# A minibinder against an ATP-binding protein

Target, an ATP-binding protein: MIKPEEFRMPEGVRIIVAYPGVGKSKLTESSRAFIDLDRPDLKKDMAEYLRLINQSLAIPGTTVLLPSWQEMRDMLQSENLPYVLFWPSRDLKFDYNKRYVNRGSPKGLVDTLWWKWDEFHDSCEQDPTPYKVEMRQSQAYLSDYFL

Starting binder: SSEEAEKLRRDFREGLAFLKEAFLGGDSAAALETFGEILATRFKNPELKKKRAQLFVDLMAVSGASREEKERAADEFSREMAALLEEDLRLRAQ

Backbone model:
Amino acid sequence: MIKPEEFRMPEGVRIIVAYPGVGKSKLTESSRAFIDLDRPDLKKDMAEYLRLINQSLAIPGTTVLLPSWQEMRDMLQSENLPYVLFWPSRDLKFDYNKRYVNRGSPKGLVDTLWWKWDEFHDSCEQDPTPYKVEMRQSQAYLSDYFL
Amino acid sequence: SSEEAEKLRRDFREGLAFLKEAFLGGDSAAALETFGEILATRFKNPELKKKRAQLFVDLMAVSGASREEKERAADEFSREMAALLEEDLRLRAQ
Repeated sequence: MIKPEEFRMPEGVRIIVAYPGVGKSKLTESSRAFIDLDRPDLKKDMAEYLRLINQSLAIPGTTVLLPSWQEMRDMLQSENLPYVLFWPSRDLKFDYNKRYVNRGSPKGLVDTLWWKWDEFHDSCEQDPTPYKVEMRQSQAYLSDYFL
Repeated sequence: SSEEAEKLRRDFREGLAFLKEAFLGGDSAAALETFGEILATRFKNPELKKKRAQLFVDLMAVSGASREEKERAADEFSREMAALLEEDLRLRAQ
């Protein structure tokens, strides 16, 4: 388990794949070094995502924030693009669902995140990336891991 | 499918506990209705979805009451919702 103040990006890794609700937007509001590609205006198109990722990585000093979809992680693996995976501890289901409903997330998204909570956590735990951060603090956001 | 039904019961009970916590904590009626509808997606019988909607109306009628009265109402809501799930499962088996 990694405490927020102890976390550092692995050398050579500039991609963060993050579970919904960890606070990707909050991080980009506090630092322009992060480029959030988990955007509502983007379609789920892996070829376009790969293009945008490579474009962002061409800018020195940037870190890319991505949704945690299985398809996204599969694409990153096939392209040999290393990433850090952030997800909440399984026991934070209530705390995270409070985040979703209180921020007004679309009903379909909240439905999926509630009923597939265990499935999504199994998926994160089985992800082959060696760089995993399980967020265990109910009040913590992604920004807490980056000063 | 017995294993699938038990998982559904567990996840549904967990969802009812979440709703109770949110209701007692003063979350908005819109947030509570959104989650109530999410639980109702597990019902296959449309008449049970209608009964769920009436249970929600009854629950919100006590939203301004004492915490003790709200807790009793939330517990009754949870019990009645669980009963609706059991009826839905029984009807599926026919």

All structures and binding outcomes here are computed predictions, and none comes from an experiment.

## Around the turn between binder helices 1 and 2

With A30E, the binder is predicted to bind less readily. Its Ala30, on helix 2, has no lasting contact with the target, yet the glutamate variant cannot be placed reliably. The contacts offer no explanation, and the starting design remains the parent, the best design so far.

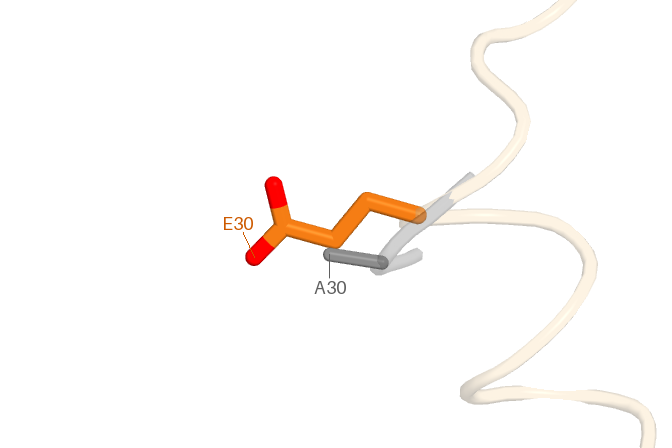
A30E, with no target residue near enough to draw; close-ups show old side chains in gray, new ones in orange and target residues in blue. Here and below, any dashes link polar atoms that lie close in one sampled model; the description keeps to bonds found in a majority of the models.

D11N + G25E + A31N shifts predicted binding favorably. On binder helix 1, Asp11 sits uncomfortably near the like charge of target Asp118; neutral Asn11 keeps the contact with target Trp115 and hydrogen-bonds to Lys93. Binder Glu25 adds a salt bridge to target Lys98, while Asn31 stays against target Val101 and hydrogen-bonds to Asn102. Any of these could help, and all are carried forward.

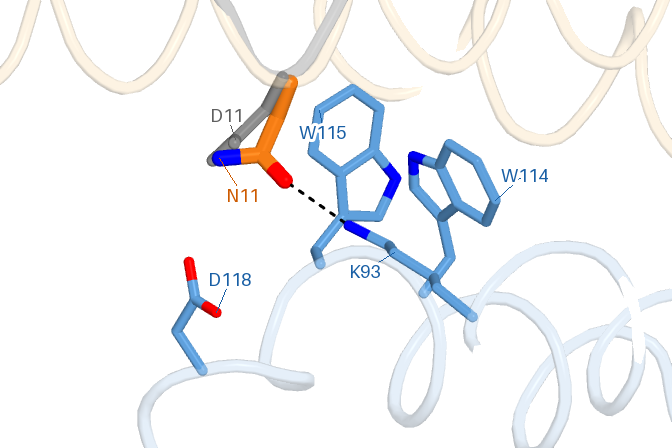
D11N with target Lys93, Trp114, Trp115 and Asp118.

The calculations indicate that E3A + D27E + V62A favors complex formation. Binder positions 3 and 62, on helices 1 and 3, stay clear of the target, and loop residue 27 only grazes target Asn102 before and after. Binder Asn31 even loses its hydrogen bond, so the contacts do not account for the gain. This becomes the parent.

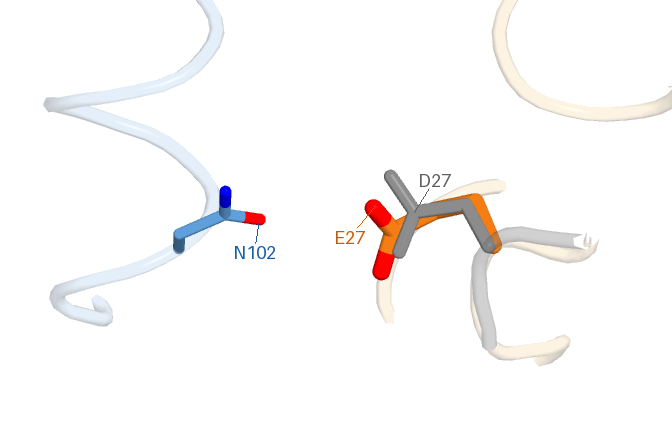
D27E beside target Asn102.

## The face against target Trp114 and Trp115

What E21F + F35H + T41R does to predicted binding is reduce it sharply. In the parent, binder Glu21 brushes target Phe94 and Lys98, Phe35 rests on target Trp114, and Thr41 hydrogen-bonds to target Asp111. The variant has no dependable placement. A more polar ring against the tryptophan may be costly, but the swaps cannot be separated.

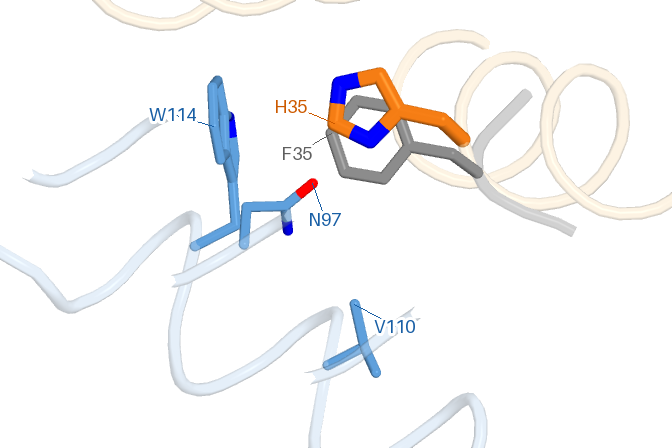
F35H with target Asn97, Val110 and Trp114.

Carrying F18A + N31D + F35W, the binder is expected to bind far less readily, again with no trustworthy pose. Binder Phe18 normally spans target Phe94, Asn97, Lys98 and Trp114, a surface alanine cannot cover. Putting a charge beside target Val101 and a larger ring against Trp114 may compound the loss.

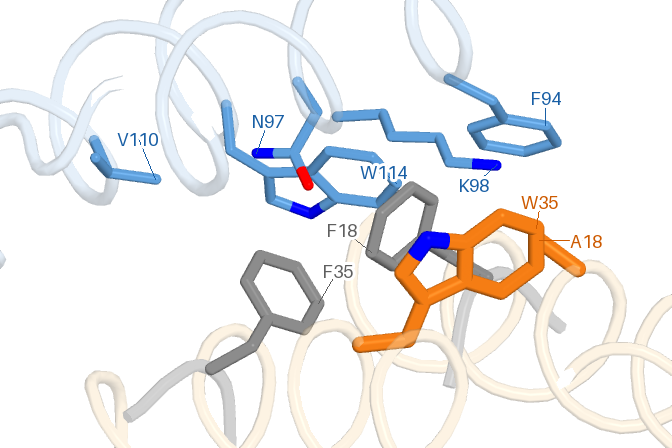
F18A and F35W amid target Phe94, Asn97, Lys98, Val110 and Trp114.

R42K, placed in the parent, shifts predicted binding very unfavorably and leaves the complex unresolved. Arg42, on binder helix 2, forms a salt bridge with target Asp111 and lies against Trp115. Since lysine keeps the charge, I infer that arginine's flat guanidinium matters, as it can both pair with a carboxylate and stack on an indole.

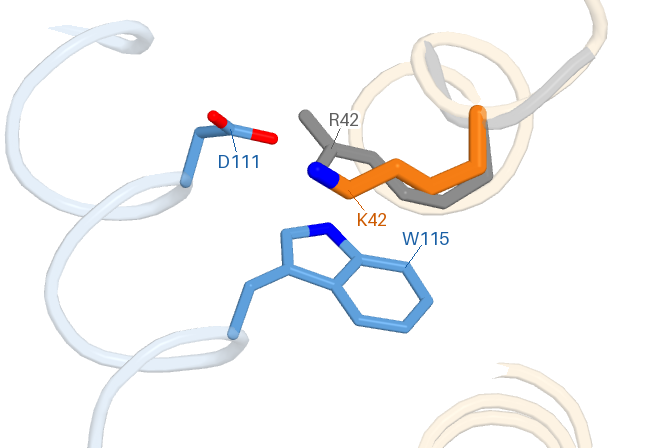
R42K with target Asp111 and Trp115.

By calculation, K7R + N11G + F12L disfavors the complex. Binder Arg7 fails to keep Lys7's salt bridge to target Glu119. Gly11 retains a backbone hydrogen bond to target Trp114 but gives up Lys93 and Trp115, and Leu12 scarcely reaches Trp115, where Phe12 sat. Binder Leu39 loses that ring too, so thinner coverage of it is a plausible cause.

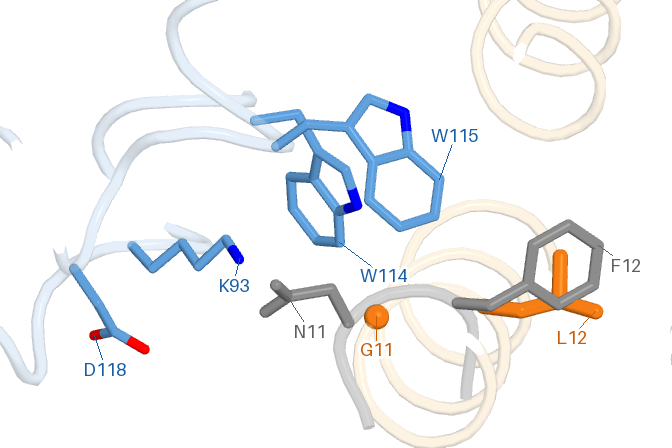
N11G and F12L with target Lys93, Trp114, Trp115 and Asp118.

The predicted effect of G15W + A17M + T34Y is a large drop in binding. Binder Trp15 reaches target Asn97 and Trp114, Met17 stays on target Phe94, and Tyr34 adds target Val101 to its Lys107 contact. However, binder Asn11 loses its hydrogen bonds and Phe12 leaves target Trp115. The added bulk may unseat helix 1.

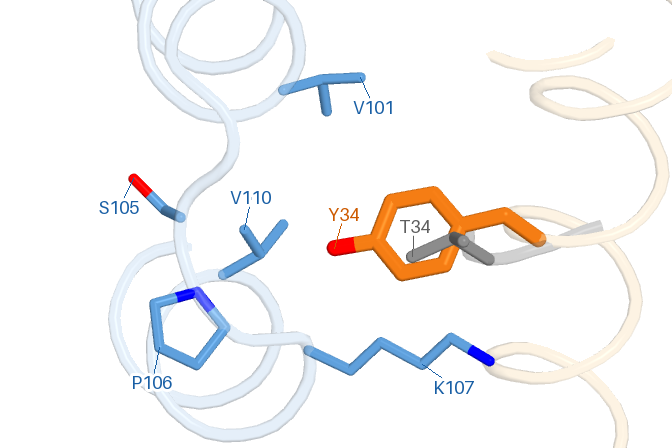
T34Y with target Val101, Ser105, Pro106, Lys107 and Val110.

With E27W + N31M + R42N, the modelled binder binds much less readily. Its Trp27 settles on target Lys98 and Val101, and Met31 on Val101 and Asn102. Binder Asn42 still meets target Trp115, but this short, neutral side chain has no salt bridge to Asp111. Binder Asn11 and Phe12 also lose contacts, and the new packing apparently cannot compensate.

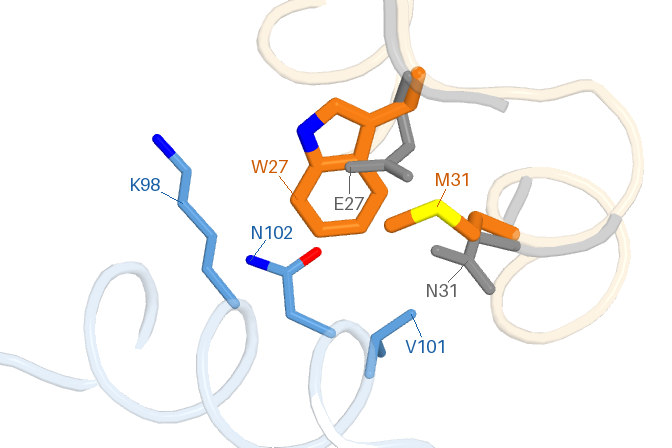
N31M and E27W with target Lys98, Val101 and Asn102.

Introducing K7E moves predicted binding strongly the wrong way. Binder Lys7 pairs with target Glu119, whereas Glu7 finds no partner. Charge reversal beside target Asp118 and Glu119 is probably repulsive. Arginine also missed the salt bridge earlier, so positive charge alone does not guarantee it.

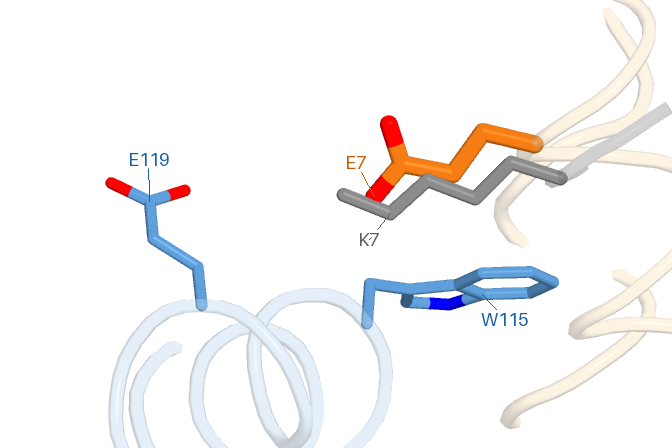
K7E with target Trp115 and Glu119.

The calculations have E21Q + E25Q + L39W heavily disfavoring the complex, with no credible pose. The glutamines remove binder negative charge near target Lys98, including Glu25's salt bridge. Tryptophan may also be too large where binder Leu39 meets target Trp115. Either could be responsible.

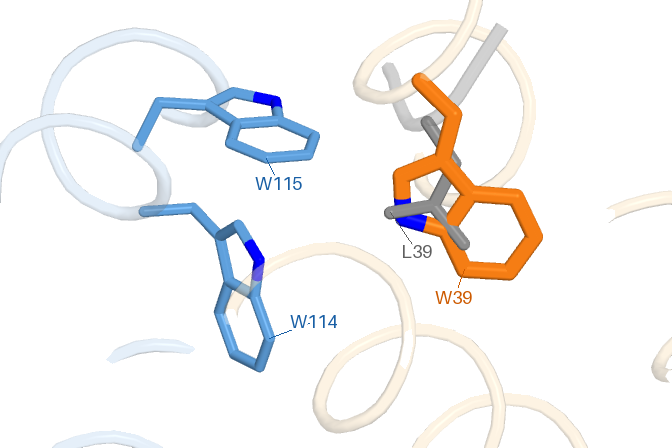
L39W with target Trp114 and Trp115.

## The flank around target Lys98 and the adjoining helical face

What E21W does to modelled binding is weaken it. On binder helix 1, the indole lies against target Phe94 and Lys98, which Glu21 only brushes. But binder Glu25 loses its salt bridge to that lysine, Phe12 leaves target Trp115, and Asn11 loses its backbone bond to target Trp114. The local gain seems to cost contacts along the helix.

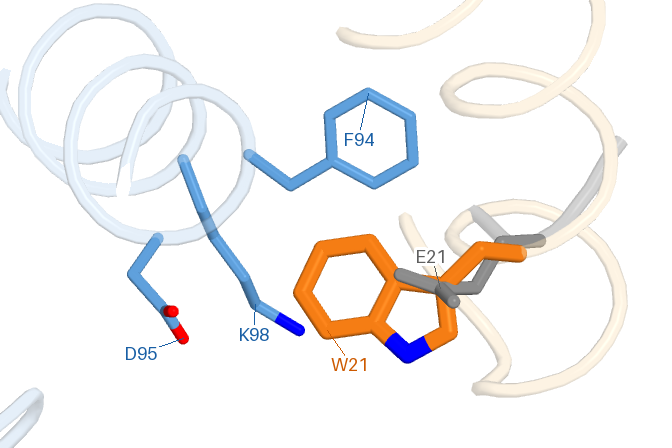
E21W with target Phe94, Asp95 and Lys98.

Given N31D + T34D + R42M, the binder is predicted to bind far less readily and cannot be positioned with confidence. The aspartates put charge where binder helix 2 lies against target Val101 and Lys107, and methionine cannot form Arg42's salt bridge to target Asp111. The result fits the earlier swaps at 42 without isolating that position.

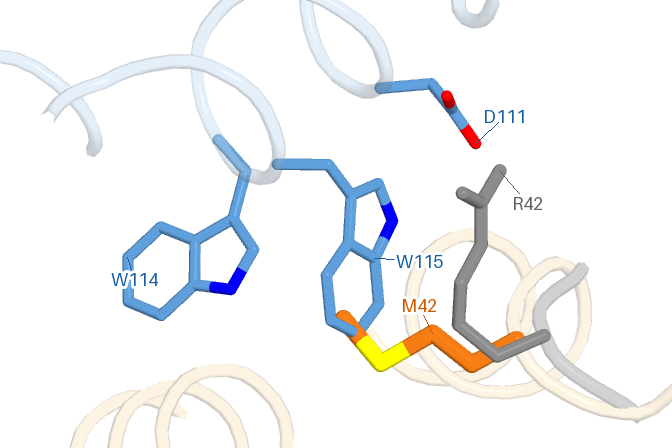
R42M, overlaid on the parent's pose, with target Asp111, Trp114 and Trp115.

E27R in the parent shifts computed binding steeply downward, and no reliable complex emerges. Glu27, in the binder loop, only skims target Asn102, so lost contacts explain little. Arginine may bring unwelcome bulk and positive charge near target Lys98.

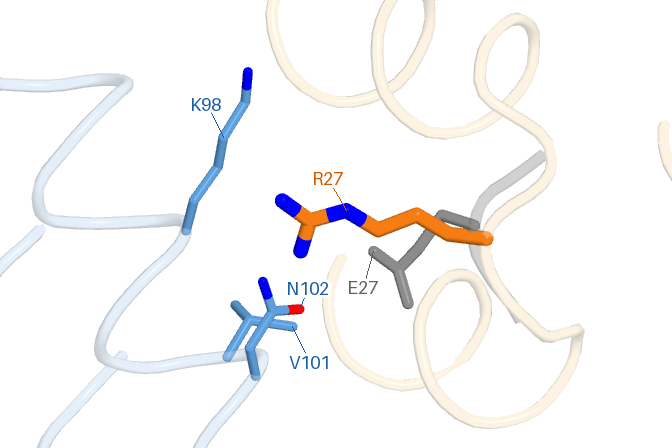
E27R, overlaid on the parent's pose, with target Lys98, Val101 and Asn102.

The calculations find that G15L + A17T + F18Y strongly disfavors association. Binder Leu15 presses on target Trp114 and Thr17 stays on Phe94, but Tyr18 keeps only target Phe94 and Asn97, losing Lys98 and Trp114. Binder Phe35 and Leu39 leave their tryptophans, and Glu25's salt bridge breaks. As with G15W, filling the space above the glycine may displace its neighbors.

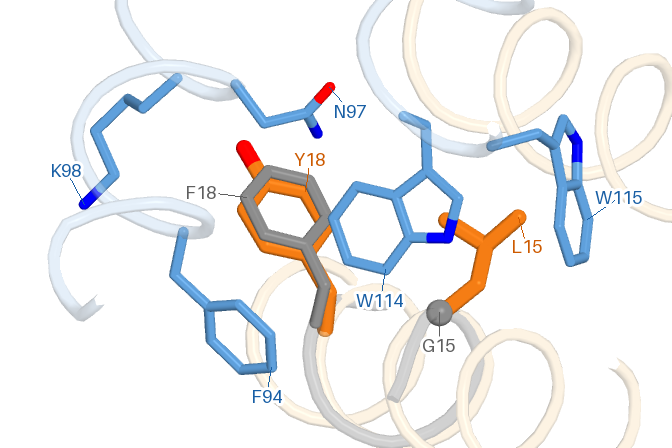
F18Y and G15L with target Phe94, Asn97, Lys98, Trp114 and Trp115.

The effect of L8F + E21M + I38M is to cut predicted binding severely. Binder Phe8 keeps Leu8's contact with target Trp115, and Met21 rests on target Phe94. Binder Met38 keeps target Asp111 but trades Val110 for Trp114. Losing the branched isoleucine or the charge at 21 might matter, though these modest changes hardly explain so large a drop.

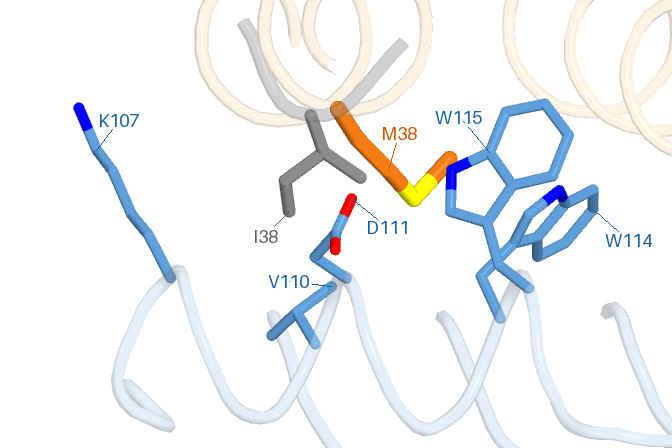
I38M with target Lys107, Val110, Asp111, Trp114 and Trp115.

With A22L, the binder is predicted to bind more readily. Ala22, on binder helix 1, does not engage the target, while leucine reaches target Lys98, probably along its aliphatic stem. Binder Glu14 gains packing against target Lys93 and Phe94, and Phe35 against Val110, although Asn11 loses its bond to Lys93. The leucine seems to extend the interface without crowding it, and joins the parent.

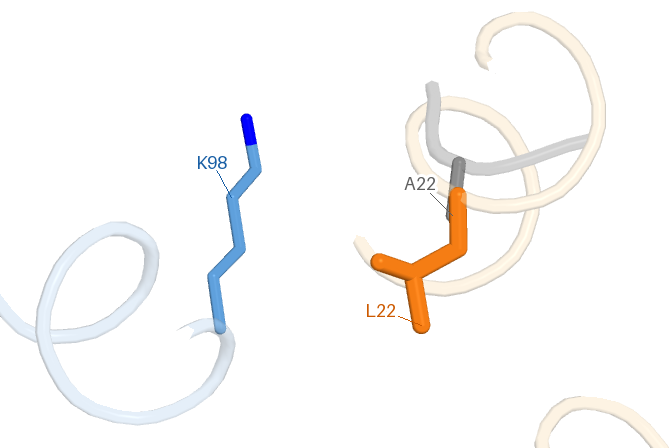
A22L beside target Lys98.

## The polar contact at target Asp111

T41S, placed in this parent, leaves predicted binding about where it was. Serine on binder helix 2 keeps the hydrogen bond to target Asp111, suggesting that threonine's methyl contributes little. Binder Phe18 gains target Val101, while Glu14 loses its packing against target Lys93. The parent keeps Thr41.

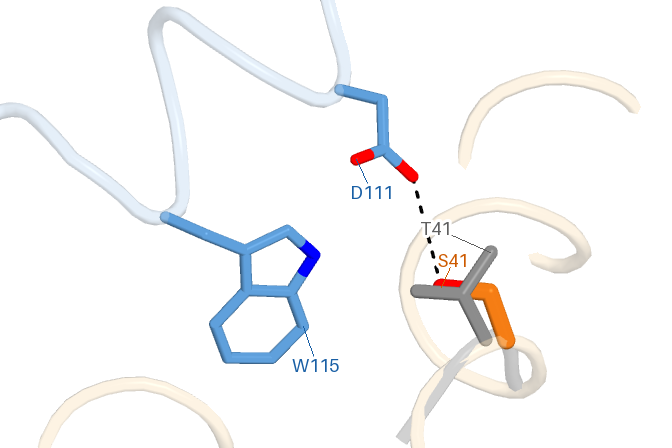
T41S with target Asp111 and Trp115.

## What this target wants from a binder

The best design overall carries E3A + D11N + A22L + G25E + D27E + A31N + V62A. It has a confidently modelled interface and is predicted to bind far better than the start.

Final binder: SSAEAEKLRRNFREGLAFLKELFLEGESAANLETFGEILATRFKNPELKKKRAQLFVDLMAASGASREEKERAADEFSREMAALLEEDLRLRAQ

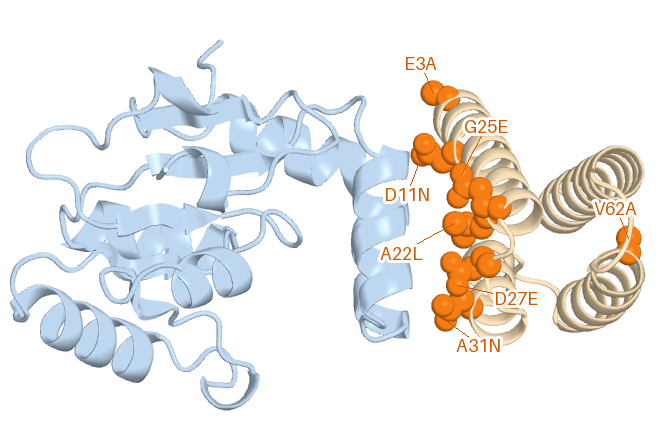
The final complex, with the target pale blue, the binder pale orange and side chains changed from the start as orange spheres.

The predictions favor a close-fitting hydrophobic surface over the target's aromatic residues. Binder Phe18 spans target Phe94 and Trp114, Phe35 covers target Val110 and Trp114, and Leu8, Ile38 and Leu39 gather at target Trp115. Beside that ring, the favored designs have neutral Asn11 and keep Arg42, for which even lysine substitutes poorly. At binder position 41, either small hydroxyl side chain serves target Asp111.

Around this center, the models favor acidic binder residues facing target lysines: Glu14 at Lys93, Glu21 and Glu25 at Lys98, and Glu37 at Lys107. Binder Leu22 adds nonpolar contact with target Lys98. Lys7 is worth keeping, although its salt bridge is absent from the final model.

The predictions argue against glutamate at binder positions 7 and 30, arginine at 27 and tryptophan at 21. Enlarging Gly15 or replacing Phe18 or Phe35 also looks risky, though those swaps appear only in combination. A bulkier side chain often gains a local contact while others slip away, so judge each swap across the whole interface.